# Editing a nanobody against Cas2

How does a binder grip a helix whose greasy side chains are interspersed with polar ones? It has to cover isoleucine and leucine without stranding the neighboring serine, threonine and glutamine away from hydrogen-bond partners. That is the problem at this site on the CRISPR-associated endoribonuclease Cas2 from a Clostridiaceae bacterium.

Every structure and binding effect here is a model's presumably reasonable guess, and none has been measured.

Target: MLVLVSYDVETKNLQGQRRLRKISRICLKYGIRVQNSVFECHVNASQKITLTQEILSVADLTCDSIRIYEMGNRYKGRVEHYGIKSTDDVKSDVIIV

Starting nanobody: QVQLVESGGGSVQAGGSLRLSCVASGDDFDLIWVGWFRQAPGKEREGVAALNNLNGKTYYADSVKGRFTVSLDNAKNTVYLQMNSLKPEDTALYYCAAVVFLLNPSSGPEFKFYWGQGTQVTVSA

A model of the two together, with the target as the first chain:
Amino acid sequence: MLVLVSYDVETKNLQGQRRLRKISRICLKYGIRVQNSVFECHVNASQKITLTQEILSVADLTCDSIRIYEMGNRYKGRVEHYGIKSTDDVKSDVIIV
Amino acid sequence: QVQLVESGGGSVQAGGSLRLSCVASGDDFDLIWVGWFRQAPGKEREGVAALNNLNGKTYYADSVKGRFTVSLDNAKNTVYLQMNSLKPEDTALYYCAAVVFLLNPSSGPEFKFYWGQGTQVTVSA
């Protein structure tokens, strides 16, 4: 299934930047970064449970916001991307976190 | 502080049932998210079942769906995993995990993540 992870954290804070880096490493085990704080992960049901646990073990839920969307297995053609940035450009955005 | 203690593991023949319990203990806390994980010898730890206590949704690995049921007794702060139609492939060390909300008198609201120590489940053919 495709799982979209959105992690909203204050990036001016050094601790928040560290948490975002940790969340990114977790999500990149299963997928790609598609925006600064948005990840597309390809997981089975067990991996989705594990992914959720790993994110929650790092997050500071008093000041962070996390959204996890299950897109199901029929997501092809349901994702649209507009703008000059693409998934191929994601590695050049390493300083934005 | 919160502690998670699992119990209810043991040996059972294939086709049998077990109920695991995970008791959360401590002062003035709420369970937000709970999960069951397992690790068989030579394999990576895997997610088995989870419950989001904010919306009541439950989640199951495909290998256990229809056989296992996760539930929570909020009055007892106890998470259960009912395991039916057990198979030798279910043999593993089972762990519970939780996200807990605490109101710390000195620092205010906190969300903390805890693991239990694990309980062994052995299913013989």
């Amino acid at each position: 299934m495709l799982v979209l992870v959105s992690y909203d954290v204050e990036t001016k804070n050094l601790q928040g930047q560290r948490r975002l880096r940790k969340i990114s490493r977790i999500c990149l085990k299963y997928g790609i970064r598609v925006q600064n704080s948005v990840f597309e992960c390809h997981v089975n049901a067990s991996q989705k449970i594990t992914l959720t646990q790993e994110i929650l073990s790092v997050a500071d839920l008093t000041c962070d916001s996390i959204r996890i969307y299950e897109m199901g297995n029929r997501y092809k053609g349901r994702v649209e991307h507009y703008g000059i940035k693409s998934t191929d450009d994601v590695k050049s955005d390493v300083i934005i976190v | 502080q919160v502690q998670l203690v699992e119990s209810g593991g043991g040996s059972v023949q294939a086709g049998g049932s077990l109920r695991l319990s995970c008791v959360a203990s401590g002062d003035d806390f709420d369970l937000i998210w709970v999960g069951w994980f397992r690790q068989a010898p030579g394999k990576e730890r895997e997610g088995v079942a989870a419950l989001n206590n904010l919306n009541g949704k439950t989640y199951y690995a495909d290998s256990v769906k229809g056989r296992f049921t996760v539930s929570l007794d909020n009055a007892k702060n106890t998470v259960y995993l009912q395991m039916n139609s057990l198979k030798p492939e279910d043999t593993a060390l089972y762990y519970c995990a939780a996200v807990v909300f605490l109101l710390n008198p000195s620092s205010g609201p906190e969300f903390k993540f805890y693991w239990g120590q694990g309980t062994q489940v052995t299913v013989s053919a």

Numbering runs sequentially along each chain, not by an antibody scheme. The nanobody initially lies along the target's helical residues S46 to S57 and reaches its loop residues L61 and T62. Every edit is to the nanobody, and each mutant is compared with the template, the best design so far.

## Y59K/F111M

Problem: What happens when Y59K/F111M replaces aromatic rings in CDR2 and CDR3 with flexible chains?

Solution: Predicted binding is weaker. In the template, Y59 rests on target I49, and F111 on target L61 and T62. The mutant has no reliable pose, and neither edit can be blamed separately.

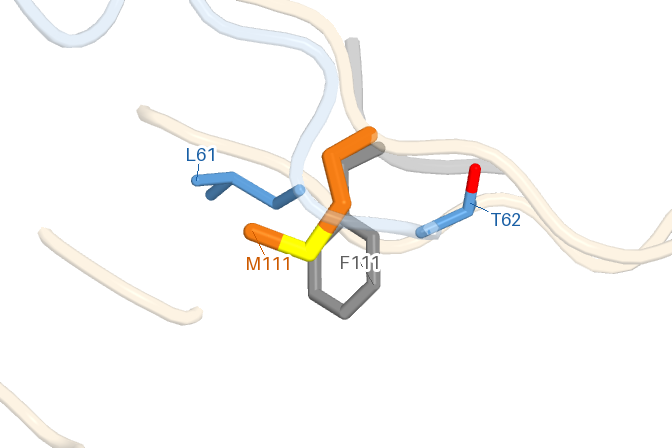
F111M overlaid on the template's pose by target L61 and T62, with the old side chain gray, the new orange and target residues blue. These views use one predicted model apiece and draw its polar contacts as dashes; a bond that most other predictions lack is treated as absent in the text.

## F111L

Problem: Can leucine stand in for phenylalanine in F111L?

Solution: The mutant comes out far behind in the prediction, and the model cannot place it confidently. Leucine is hydrophobic too, but presumably lacks the broad, flat face that covers target L61 and T62.

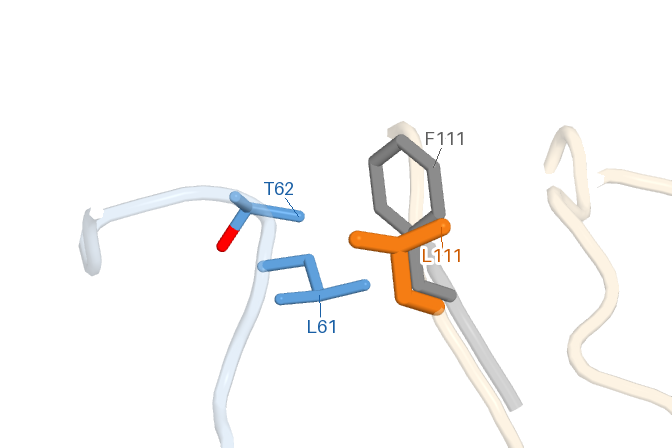
F111L overlaid on the template's pose by target L61 and T62.

## A50Y/Y59D

Problem: How does CDR2 respond to A50Y/Y59D, which adds a ring at one position and swaps a ring for an acid at another?

Solution: This is a poorer predicted binder, with an uncertain pose. Both original residues touch target I49. Crowding it or setting a charge beside it could each be costly.

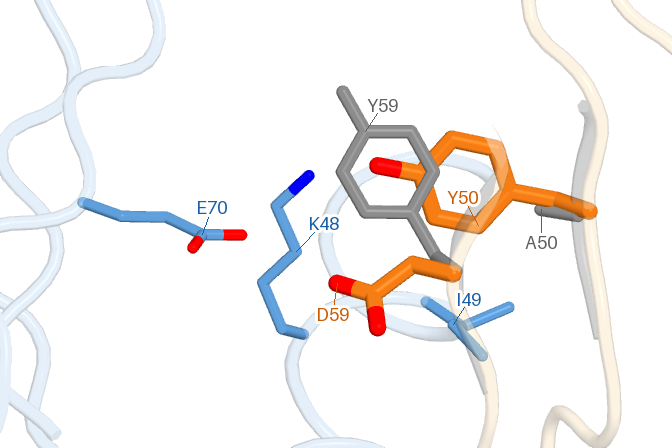
A50Y/Y59D overlaid on the template's pose by target K48, I49 and E70.

## A50L

Problem: What does a larger hydrocarbon side chain do in A50L?

Solution: Predicted binding is much weaker, and no dependable pose emerges. Alanine already reaches target I49, so there is probably little room for leucine, or for the earlier tyrosine.

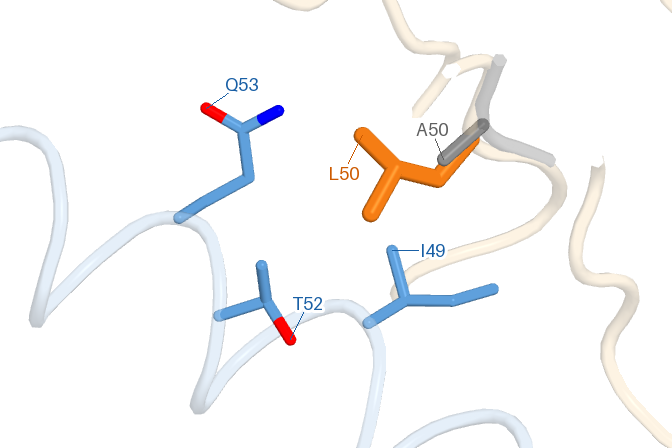
A50L near target I49, T52 and Q53.

## Y59R/F111V

Problem: And Y59R/F111V, pairing a long cation with a short, branched side chain?

Solution: It falls behind in the prediction. The rings that met target I49, L61 and T62 are gone, and with the pose unresolved we cannot say what their replacements touch.

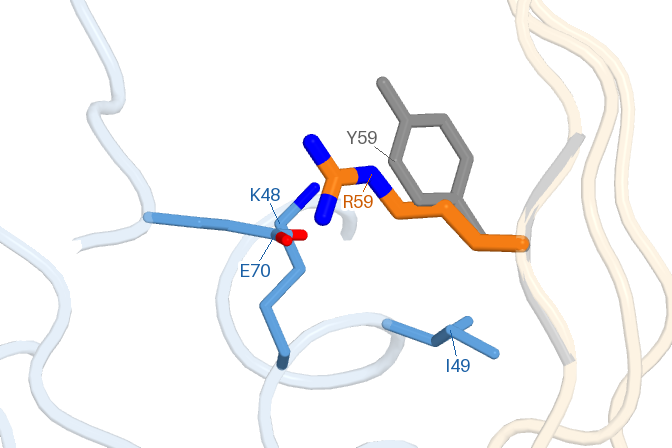
Y59R overlaid on the template's pose by target K48, I49 and E70.

## P109N

Problem: Does it matter if P109N exchanges a rigid CDR3 proline for asparagine?

Solution: The mutant is a better predicted binder and becomes the template. Either residue only grazes target T62, so contacts do not explain the gain. A freer backbone may help the loop settle.

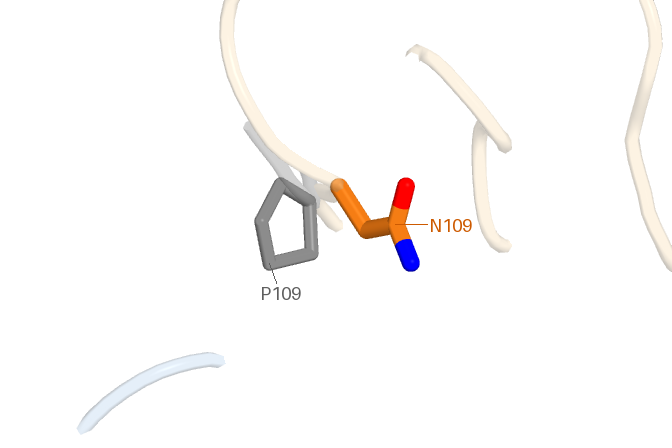
P109N, with no target residue close enough to draw.

## F111P

Problem: What if F111P puts a proline two positions further along?

Solution: Predicted binding is far weaker. Proline keeps the contact with target L61 but loses T62. Its small ring probably cannot span both, and it also constrains the backbone.

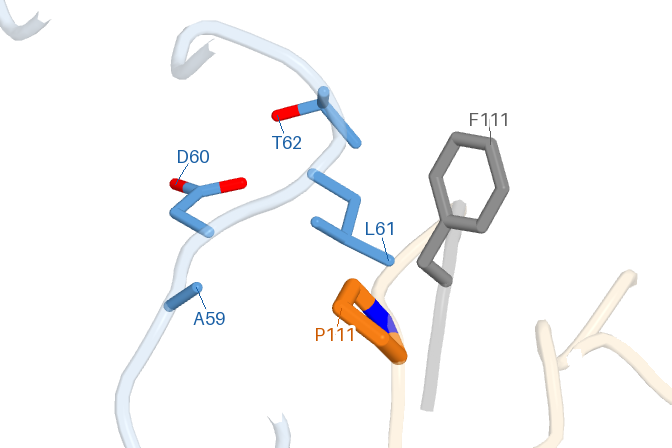
F111P near target A59, D60, L61 and T62.

## N109P/F113D

Problem: N109P/F113D restores the proline and puts an acid into CDR3; what follows?

Solution: The mutant lands far behind in the prediction, without a trustworthy pose. The template's F113 lies against target Q53, L56 and S57, where a partly buried carboxylate could be costly. The earlier beneficial edit is also undone, so the blame may be shared.

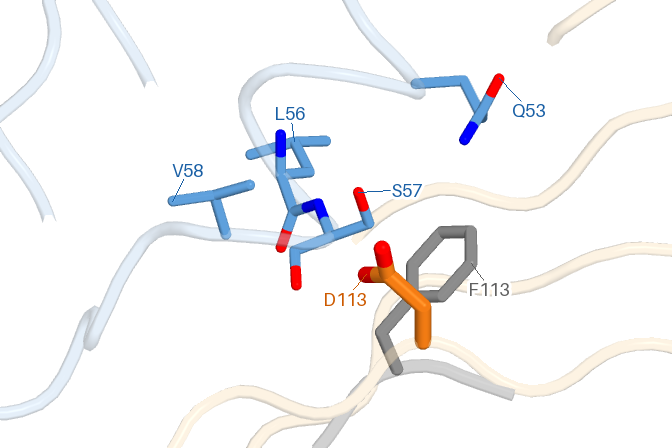
F113D overlaid on the template's pose by target Q53, L56, S57 and V58.

## F111M

Problem: How does F111M fare without an accompanying edit?

Solution: It is a poorer predicted binder. Methionine reaches target L61 but gives up T62, suggesting that a flexible chain covers this loop less well than a ring.

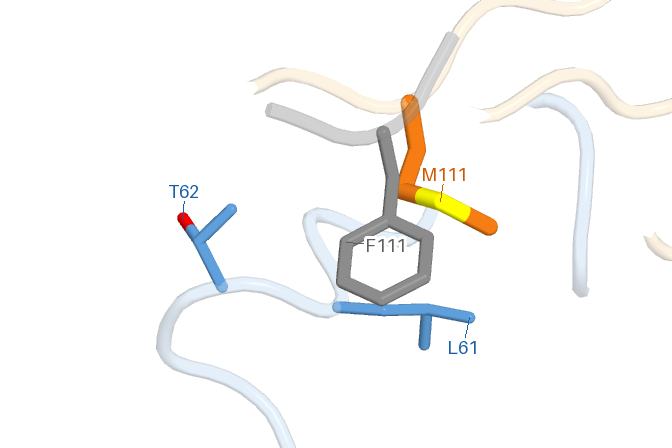
F111M near target L61 and T62.

## F111V

Problem: What about valine alone, in F111V?

Solution: Much weaker binding is predicted, and the placement is uncertain. Valine is probably too short to bridge target L61 and T62 as phenylalanine does.

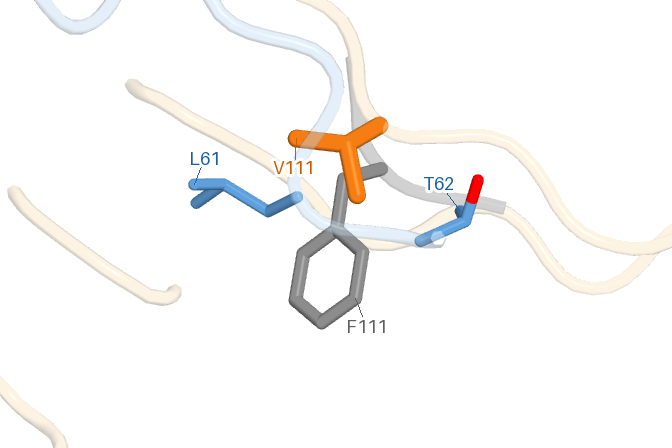
F111V near target L61 and T62.

## F111Y

Problem: What difference does a single hydroxyl make in F111Y?

Solution: The mutant comes out behind in the prediction. Tyrosine still touches target L61 and T62, so lost contacts cannot be the explanation. The hydroxyl may be awkward to fit or to strip of water.

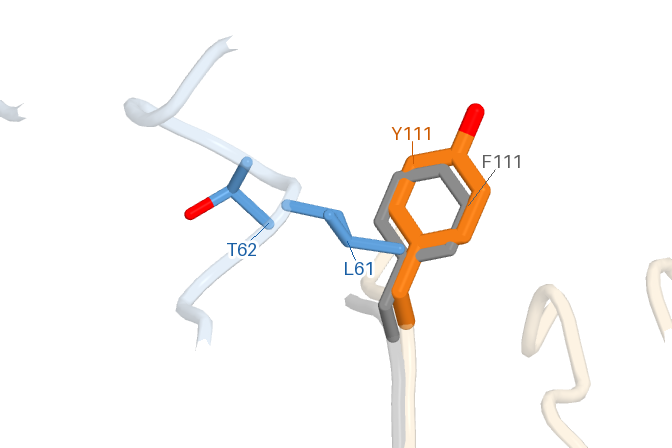
F111Y near target L61 and T62.

## Y59K

Problem: What does Y59K do on its own?

Solution: Predicted binding is about the same, and the template stays. The pose changes, however. Where tyrosine lay on target I49, lysine forms a salt bridge with target D60 and approaches the like-charged target R19. Similar outcomes can conceal different arrangements.

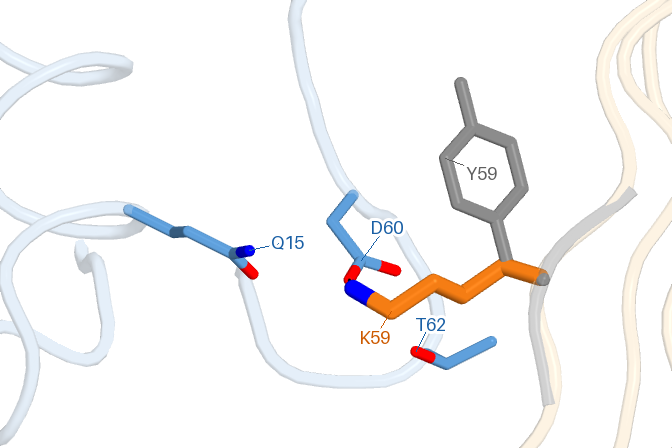
Y59K near target Q15, D60 and T62, with the template overlaid on the new pose.

## L31F/F113A

Problem: What comes of L31F/F113A, adding a ring to CDR1 and removing one from CDR3?

Solution: The mutant comes out ahead in the prediction and becomes the template. Position 31 has no consistent target contact before or after. A113 keeps target S57 but releases Q53 and L56, while nanobody W33 gains target I49 and nanobody F37 gains target T50. The helix may seat differently with less bulk against it, though this pair alone cannot assign credit.

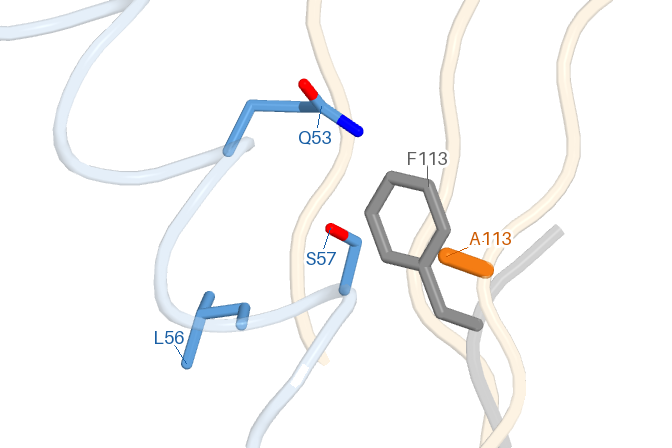
F113A near target Q53, L56 and S57.

## F101R

Problem: How does F101R, from aromatic to cationic in CDR3, turn out?

Solution: Predicted binding is stronger, and the edit joins the template. Neither residue touches the target consistently, leaving the gain unexplained by contacts. Arginine may simply suit a position open to water.

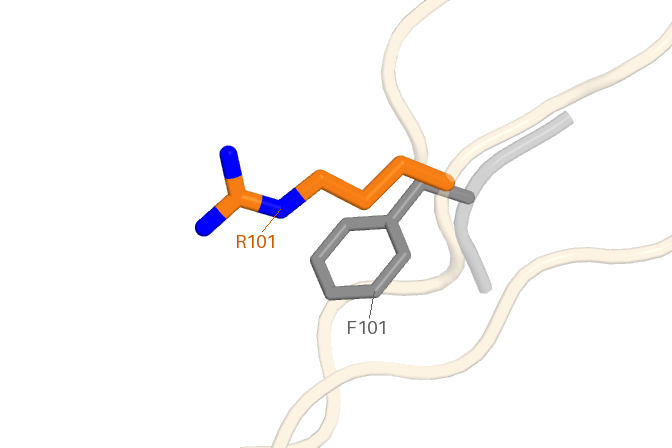
F101R, with no target residue close enough to draw.

## V99L

Problem: Does one more carbon in CDR3 matter in V99L?

Solution: The mutant is roughly level in the prediction, so valine stays. Both side chains lie against target L56, and either seems adequate for that hydrophobic contact.

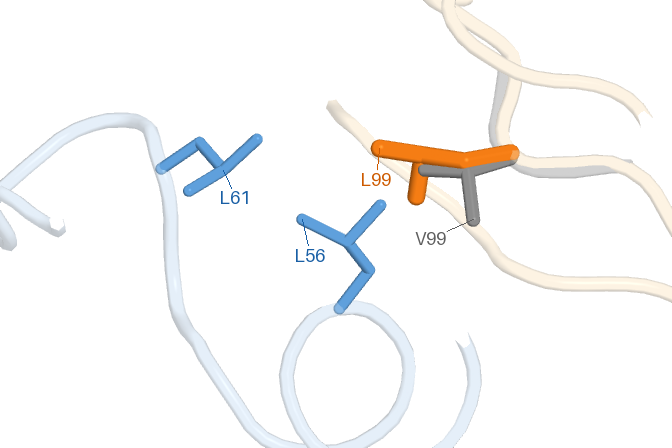
V99L near target L56 and L61.

## A113H

Problem: What does a polar ring bring in A113H?

Solution: Predicted binding hardly changes, and alanine is retained. Histidine keeps target S57 and adds packing and a hydrogen bond with target Q53. Nanobody N109 now packs against target T62, but nanobody F37 loses target T50. These changes may offset one another.

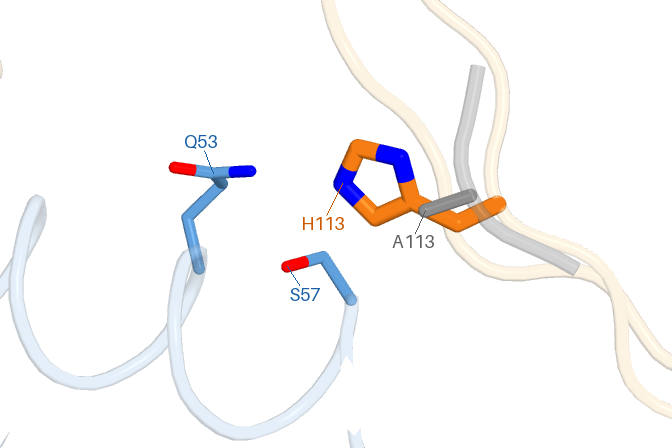
A113H near target Q53 and S57.

## F31L

Problem: What happens when F31L returns CDR1 to its original sequence?

Solution: The two designs are about even in the prediction, and F31 stays. Neither residue makes a lasting target contact. This points to F113A as the likelier source of the paired gain, although the template has since acquired R101.

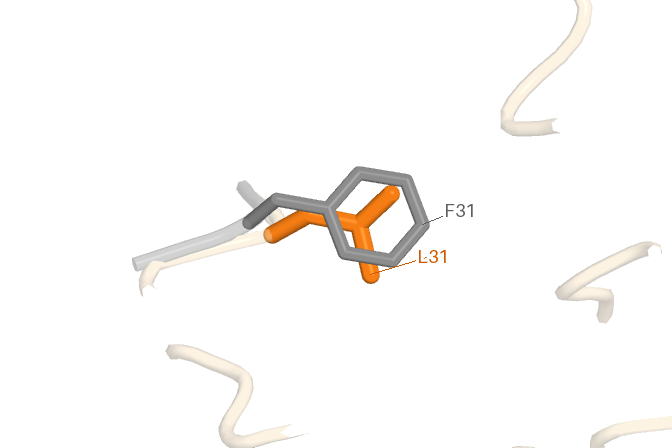
F31L, with no target residue close enough to draw.

## A113L

Problem: How does nonaromatic bulk fare in A113L?

Solution: It is an equally good predicted binder, near enough, and the template stands. Leucine adds target Q53 to alanine's contact with S57. As with histidine, touching more of the helix brings no evident advantage.

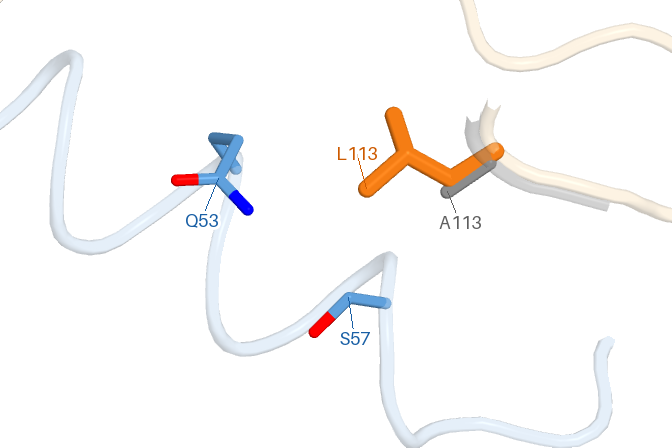
A113L near target Q53 and S57.

## Y59R/V99I

Problem: What results when Y59R/V99I combines a cation with a slightly larger hydrophobic residue?

Solution: Predicted binding is far weaker, and the pose shifts. I99 still meets target L56. R59 leaves target I49 to pack and form a salt bridge with target D60, close to the like-charged target R19. Lysine made a similar bridge and approach without penalty, so those contacts do not explain the drop, and neither edit is isolated.

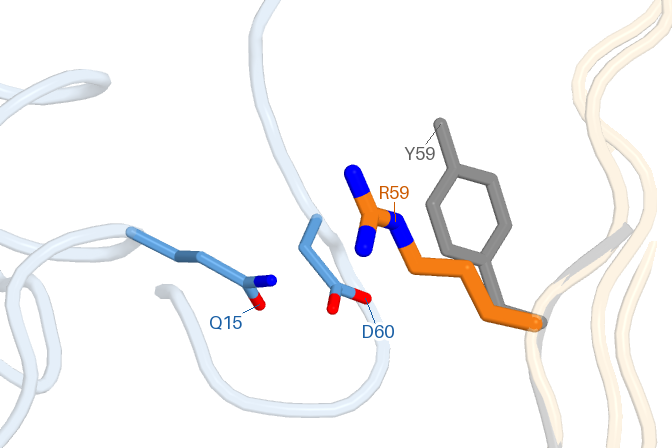
Y59R near target Q15 and D60, with the template overlaid on the new pose.

## What this target wants

The best design carries L31F/F101R/P109N/F113A. It is a far better predicted binder than the start, with a confidently modelled interface.

Best design: QVQLVESGGGSVQAGGSLRLSCVASGDDFDFIWVGWFRQAPGKEREGVAALNNLNGKTYYADSVKGRFTVSLDNAKNTVYLQMNSLKPEDTALYYCAAVVRLLNPSSGNEFKAYWGQGTQVTVSA

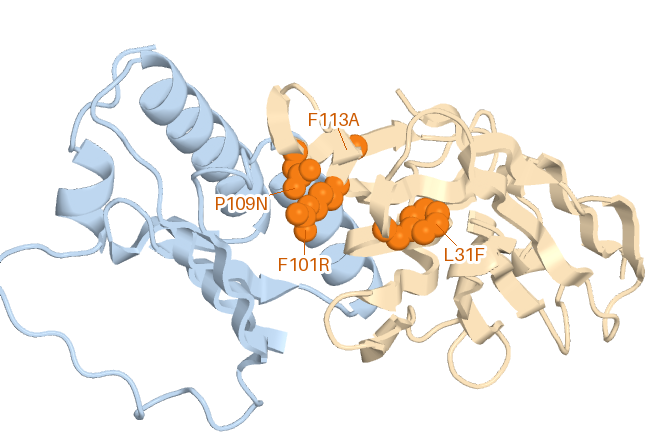
The whole complex, with the target pale blue, the nanobody pale orange and side chains that differ from the start as orange spheres.

The predictions favor hydrophobic cover for the target's helix. Nanobody W33 spans target I49, T52, Q53 and L56, while F37 meets I49, T50 and Q53, and W115 meets Q53. Nanobody A61 rests on target S46, and the G47 backbone hydrogen-bonds to target S46 and T50. These positions are never edited, so their tolerance is unknown.

Among the edited nanobody positions, 111 is the most clearly selective: phenylalanine against target L61 and T62 beats every replacement tried. Target I49 appears to want a small residue at 50, with tyrosine at 59 preserving the pose. Valine or leucine at 99 serves target L56, and alanine, histidine or leucine at 113 serves target S57. At the margins, the predictions prefer asparagine at 109 and arginine at 101.

They argue against replacing F111 or enlarging A50 and, less firmly because the edits come paired, against an acid at 113 or an acid or arginine at 59. An added hydrogen bond or salt bridge does not by itself promise stronger predicted binding.